# Side chains at the interface of a minibinder and a streptococcal acetyltransferase

The target was a Streptococcus acetyltransferase of the GNAT family, whose members typically transfer acetyl groups from acetyl-CoA. The site spanned helices, strands and loops, and offered aromatic, aliphatic and charged side chains to a helical minibinder of 63 residues.

Target sequence: MFTRKDGFAIRPLKADDLEMYYEEGFHPLDPAVVYFTGGTADFSKEEIRAYLNKISQDRSRFDFAILNPQGRIIGEVVINEIDQEVRQANFRILLFSKAYRHRGIGSWATNFALDFAFQELNLHRLSLEVFSYNQAAQAMYRKVGFKEEGRLRHAILDGENYADLILMAILEEDYRQLRTGGC

Starting binder sequence: MSIATSFFLRNVTRNGLRSGMTQEEVFEKYKDLFNEKEQEMFKDIIMDFGITGLNAPYYNRLQ

The two are predicted to dock like this:
């Protein structure tokens, strides 16, 4: 379990987290979550159970719960689509509620994922995709060391409005430089 | 799976779901481009988009 001084923690997401994961993250799902992620708004507990059971047995990915000081799940960190030949993976992070903004939780959890990816998994590269209108996420990713690699113009259609898909990545040498740059 | 294949799968899934396709409809539309192993990964990508979205640290800000 990875902890902050104020009691926030990160641990592997487990299949027996079902009740808490469903209640905290999907019942009801925050409409702003749906907007910024492109996810669906309505899941049954049975669909979430199937997901948790599948991912808990999948060795090609790592899923972590973000916990508040009371031990409730408030979000998740995902490293998936691991390619052992390239030593690369995809990264995702989600906070279930805007109540946890302005506390550095997102950057802290993202830095945990960087440490896990580059130290435990020995990856060369960690990449992500982010919508152009998600300015807060982009700013946080840049601050923790992700660099923009491309922008796919009008690759996202949200109703009648187009947006861009921004591609970002961090390489192991960038990661190590940031971790040792204060030394 | 290659970065190009992974990107294609994420792109068609994201846009399909946002346009109102069901997860099953997205899978059925594209599955024949892929072998059985790749189809299983495609199902995983579809489920991930349906459950948690992709690259969604919305609401967090640097402090």
């Amino acid at each position: 379990m990875f902890t902050r001084k104020d009691g926030f923690a990160i641990r592997p997401l487990k299949a027996d987290d079902l009740e808490m994961y469903y209640e905290e993250g999907f019942h009801p799902l925050d409409p702003a979550v749906v907007y910024f992620t492109g996810g669906t708004a309505d899941f049954s507990k049975e669909e979430i159970r199937a997901y948790l059971n599948k991912i808990s047995q999948d060795r090609s990915r790592f899923d972590f719960a973000i916990l508040n000081p009371q031990g409730r799940i408030i979000g998740e960190v995902v490293i998936n689509e691991i390619d052992q030949e390239v030593r690369q993976a995809n990264f995702r992070i989600l906070l279930f509620s805007k109540a946890y903004r302005h506390r550095g939780i997102g950057s802290w959890a993202t830095n945990f994922a960087l440490d896990f990816a580059f130290q435990e998994l020995n990856l060369h590269r960690l990449s992500l995709e982010v919508f152009s209108y998600n300015q807060a996420a982009q700013a946080m990713y840049r601050k923790v060391g992700f660099k923009e690699e491309g922008r796919l113009r009008h690759a996202i259609l949200d109703g009648e409005n187009y947006a861009d898909l921004i591609l970002m990545a961090i390489l192991e040498e960038d990661y190590r430089q940031l971790r040792t740059g204060g030394c | 799976m290659s970065i190009a294949t992974s990107f294609f799968l994420r792109n068609v899934t994201r846009n399909g779901l946002r346009s109102g396709m069901t997860q099953e409809e997205v899978f059925e539309k594209y599955k024949d481009l892929f072998n059985e192993k790749e189809q299983e990964m495609f199902k995983d990508i579809i489920m991930d988009f349906g459950i948690t979205g992709l690259n969604a640290p919305y609401y967090n800000r640097l402090q």

All structures were computed, and every verdict on binding was a prediction rather than a measurement. Each mutant was compared with the parent, meaning the best design up to that point. Substitutions always refer to the binder.

## Target E81 and the binder's third helix

The first mutant, S6R, replaced a serine in the binder's first helix that hydrogen-bonded to target E81. The complex was predicted to form about as readily as before, and the parent was retained. The arginine only grazed E81, so the opposite charges made no salt bridge to replace the hydrogen bond.

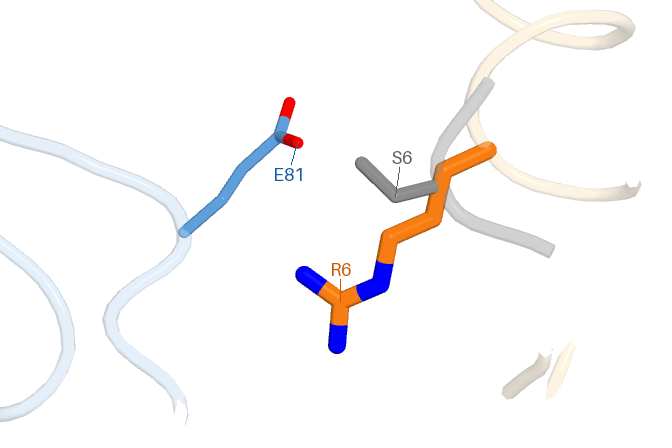
S6R is shown beside target E81, with the old side chain in gray, the new one in orange and the target in blue. Dashes in these pictures mark polar contacts in a single prediction; only those that persist from model to model count as bonds in the text.

G50A/N55L altered the third helix, where the backbone of G50 hydrogen-bonded to target T40, and N55 to the backbone of target E129. For this pair, the model expected binding to rise, and the mutant became the parent. The binder shifted its pose, with A50 resting against target F43 and L55 against target V33 and L94. Burial of nonpolar surface may have helped, as may the greater helix propensity of both new residues, but neither substitution could be credited alone.

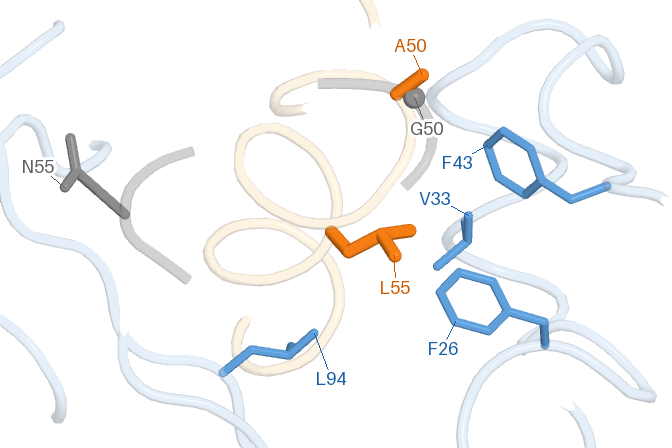
G50A/N55L is shown with target F26, V33, F43 and L94, the old binder laid onto the new pose.

P57E replaced a third-helix proline that lay against target F131. With this substitution, the modelled complex seemed far more tightly bound, and E57 was carried forward. The glutamate kept the F131 contact and reached target F36, while binder R18 gained a hydrogen bond to the F36 backbone. Since E57 also sat near the like charge of target E129, the gain plausibly came from better packing or from relieving the helix of a proline.

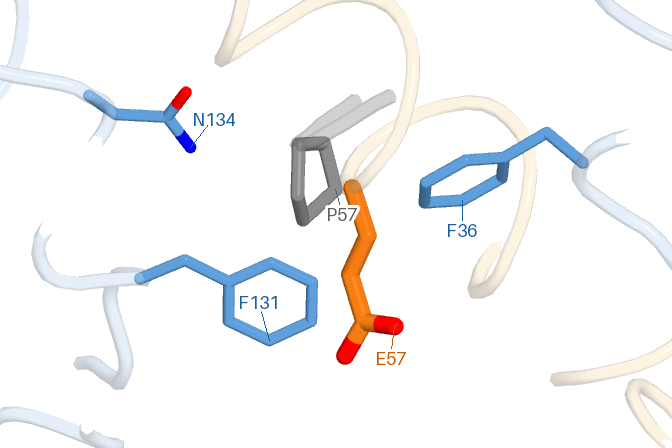
P57E is shown with target F36, F131 and N134.

E57D/L62K shortened that glutamate, which touched target F36 and F131, and replaced a leucine near the binder's end whose backbone hydrogen-bonded to target R101. In this mutant, the binder's predicted hold was weaker, and the parent stayed. D57 still met both rings, but K62 lost the hydrogen bond and merely brushed target D30 and R101. Either a loosened helix end or the poorer helix propensity of aspartate could have been responsible.

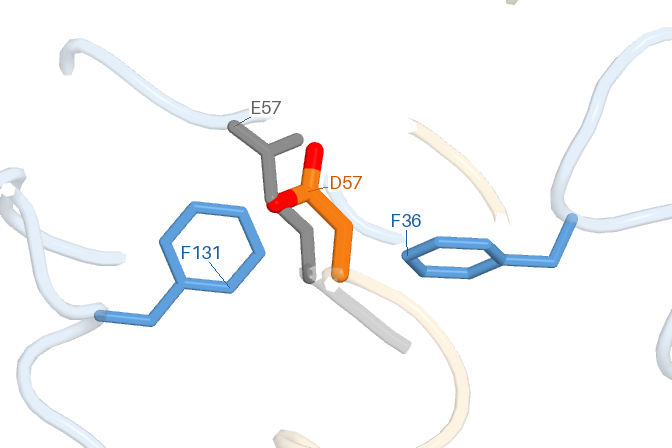
E57D is shown with target F36 and F131.

L54R/Y58E changed two more third-helix residues: L54, which touched target T37, and Y58, which lay across target A32, V33 and F36. The pair was computed to be strongly unfavorable for binding and was set aside. R54 still reached T37, whereas E58 kept only a glancing contact with F36, and binder R18 lost its contacts with F36. Trading an aromatic ring for a carboxylate on a nonpolar patch was a likely cost, although it was not tested alone.

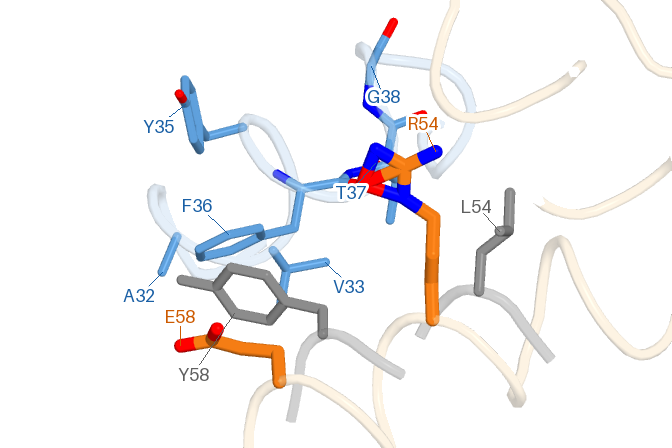
L54R/Y58E is shown with target A32, V33, Y35, F36, T37 and G38.

## Around target Y51

S6R/M47E paired the earlier arginine substitution with one in the third helix. In this parent, S6 scarcely reached target E81, and M47 leaned on target Y51 and K54. Carrying both substitutions, the binder was predicted to attach more firmly, and it became the parent. R6 now formed a salt bridge with E81, and binder E47 formed one with K54 while staying against Y51. Charge pairing probably helped. S6R had been neutral before, but in another pose and without its bridge, so the gain could not be assigned to M47E alone.

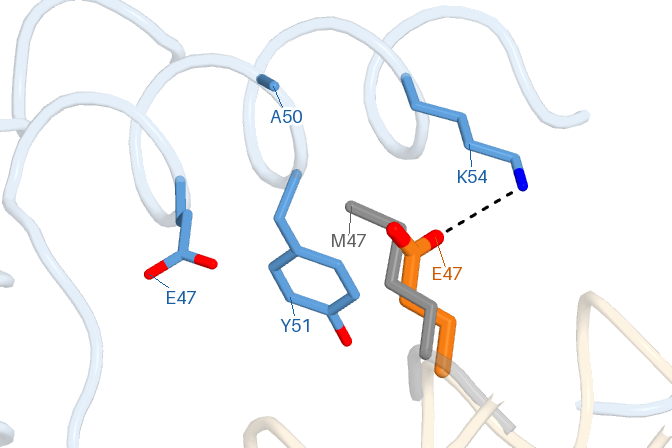
M47E is shown with target E47, A50, Y51 and K54.

I51Y/Y58M replaced an isoleucine nestled among target F26, F43, I48 and Y51, along with the tyrosine covering target A32, V33 and F36. The complex was expected to form less readily, and the parent was kept. The new tyrosine at binder position 51 exchanged target F26 for target E47, and M58 touched only F36. Reduced coverage at position 58 echoed the Y58E mutant, though the bulkier, more polar residue at 51 may also have contributed.

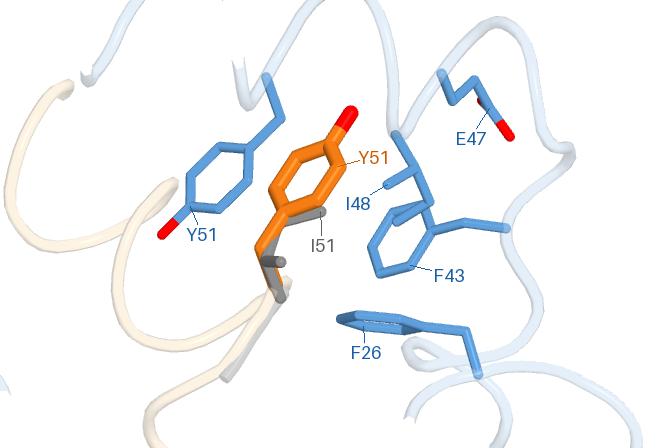
I51Y is shown with target F26, F43, E47, I48 and Y51.

## The first helix and the target's strands

R10E reversed the charge of a first-helix arginine that formed salt bridges with target E81 and E129. The model expected binding to fall sharply, so R10 remained. The glutamate faced those same carboxylates, presumably turning attraction into repulsion. Binder R6 picked up a salt bridge to E129 and a hydrogen bond to target N90, but these evidently did not compensate.

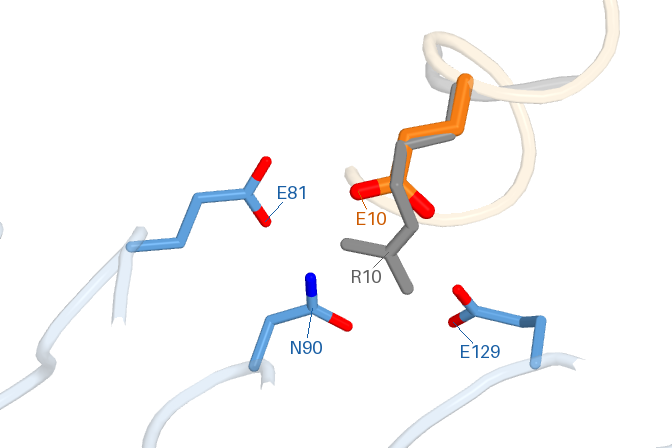
R10E is shown with target E81, N90 and E129.

F7V/G53Q replaced a first-helix phenylalanine touching target E129, L152, L165 and L167, and a third-helix glycine that hardly met target R92. With this pair, the predicted complex seemed more tightly bound, and both substitutions were carried forward. V7 retained only L167, while Q53 lay along R92 and hydrogen-bonded to it. The glutamine may have outweighed the lost packing, or the smaller valine may have let the first helix settle differently, as a regained hydrogen bond from binder N15 to the target A155 backbone hinted.

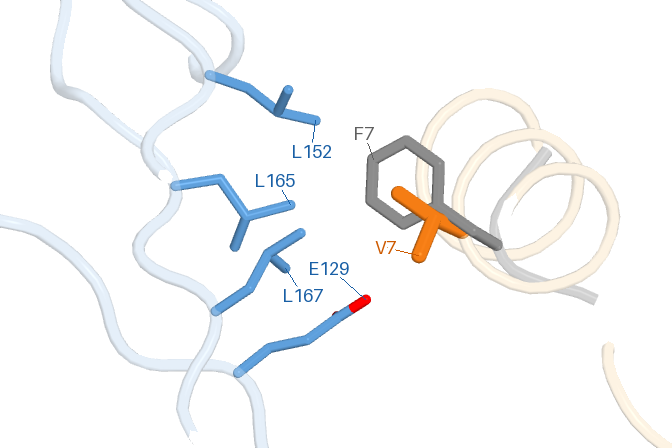
F7V is shown with target E129, L152, L165 and L167.

I3R/R10E changed I3, which rested on target Q88, together with R10, still paired with target E81 and E129. In this mutant, the computed hold on the target was far weaker, and the parent stood. R3 formed a salt bridge with target E149 and a hydrogen bond to the target L128 backbone, but approached the positive charge of target R125. E10 lost the arginine's bridges and sat near E129. Given its effect alone, R10E probably accounted for much of the decline.

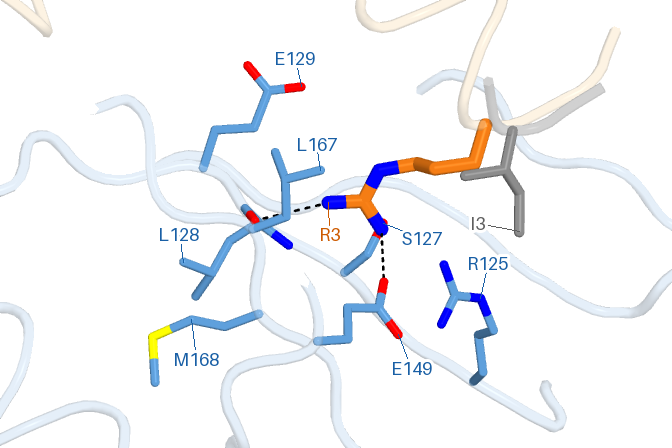
I3R is shown with target R125, S127, L128, E129, E149, L167 and M168.

## The middle of the third helix and a binder loop

D48H/I51V replaced an aspartate that formed salt bridges with target R61 and R92 and a hydrogen bond with target N80, plus the isoleucine among target F26, F43, I48 and Y51. The pair was predicted to be roughly neutral for binding and was not adopted. H48 hydrogen-bonded to target R61 and N80 and touched target V78, while V51 kept all the isoleucine's partners but I48. Hydrogen bonding and packing apparently stood in for the salt bridges, unless the two substitutions offset each other.

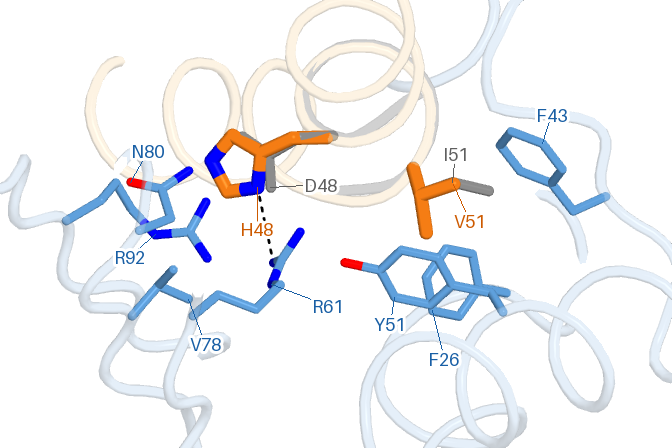
D48H/I51V is shown with target F26, F43, Y51, R61, V78, N80 and R92.

M21Q/L55A altered a loop methionine that skimmed target T40 and a leucine surrounded by target F26, V33, L94 and F96. Carrying these substitutions, the binder was expected to attach less firmly, so the parent was unchanged. Q21 remained at the margin, and A55 made only faint contact with target V33, T37 and L94. The likeliest explanation was that alanine left a hydrophobic pocket underfilled.

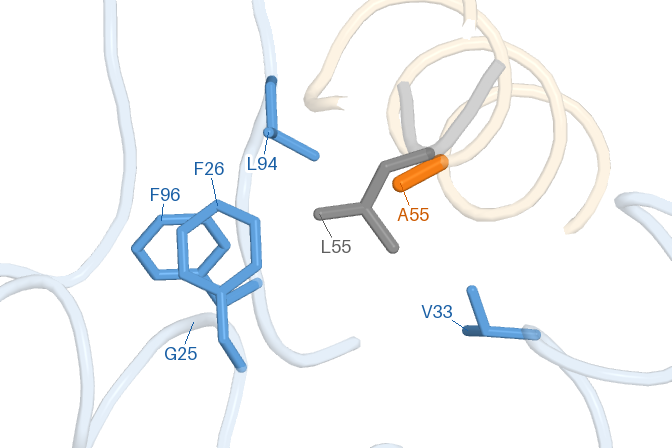
L55A is shown with target G25, F26, V33, L94 and F96.

M21L changed only the loop methionine at the edge of target T40. The modelled complex formed about as readily as that of the parent, which was retained. Leucine made equally little contact, suggesting that this position mattered little and lending indirect support to L55A as the cause of the preceding loss.

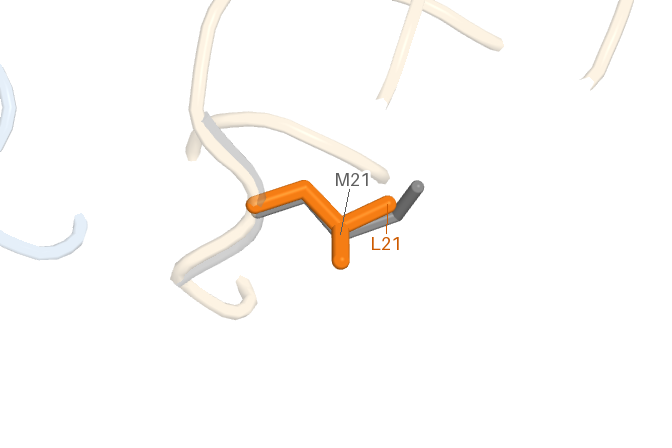
M21L is shown with no target residue close enough to be drawn.

A56M/L62Q replaced an alanine set against target L94 and a leucine that touched target K98 while its backbone hydrogen-bonded to target K98 and R101. The model expected binding to fall, and neither substitution was kept. M56 spread over target R92, I93 and L94, but binder L55 lost its contact with L94. Q62 preserved the backbone bonds without the packing against K98. Crowding by methionine or loss of the leucine's nonpolar contact could each have explained the result.

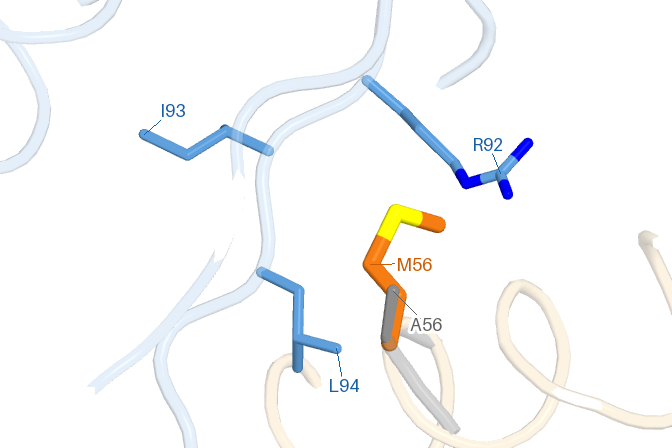
A56M is shown with target R92, I93 and L94.

I51F placed an aromatic ring where isoleucine met target F26, F43, I48 and Y51. With it, the computed complex seemed about as tightly bound, and the parent stayed. Like tyrosine before it, F51 exchanged target F26 for target E47. That exchange thus appeared tolerable, which pointed to Y58M or the tyrosine hydroxyl as the liability in I51Y/Y58M.

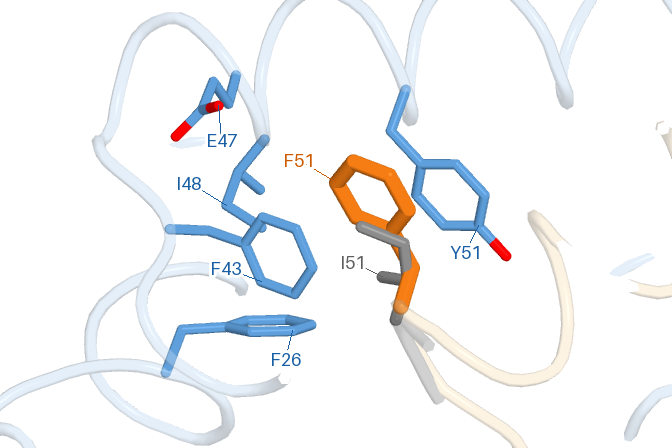
I51F is shown with target F26, F43, E47, I48 and Y51.

## The interface as a whole

The best design carried S6R/F7V/M47E/G50A/G53Q/N55L/P57E. Its predicted binding ranked far above that of the starting binder, and its interface was modelled with confidence.

Final binder sequence: MSIATRVFLRNVTRNGLRSGMTQEEVFEKYKDLFNEKEQEMFKDIIEDFAITQLLAEYYNRLQ

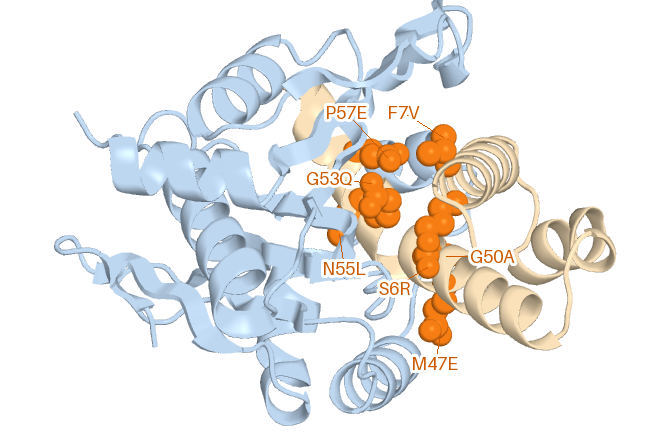
The final complex is shown with the target in pale blue, the binder in pale orange and the side chains that differ from the start as orange spheres.

On the binder's first helix, the predictions favored positive charge facing target E81 and E129, most clearly arginine at position 10. Binder R6 and R14 joined the same network, and R18 paired with target D158, although R14 and R18 were never varied.

On the third helix, they favored glutamate over proline at 57. Mutants with paired substitutions also supported leucine at 55 for the hydrophobic pocket, tyrosine at 58 over target A32, V33 and F36, glutamate at 47 beside target K54, and glutamine at 53 beside target R92. Alanine at 50 and 56 and leucine at 62 belonged to the preferred designs, with their separate contributions unresolved. Position 51 accepted nonpolar side chains of different sizes, and loop position 21 seemed peripheral.

Above all, the predictions argued against glutamate at binder position 10 and against charging positions 54 and 58 together. More tentatively, they disfavored shrinking the side chain at 55, enlarging it at 56, removing the ring at 58 or making 62 polar.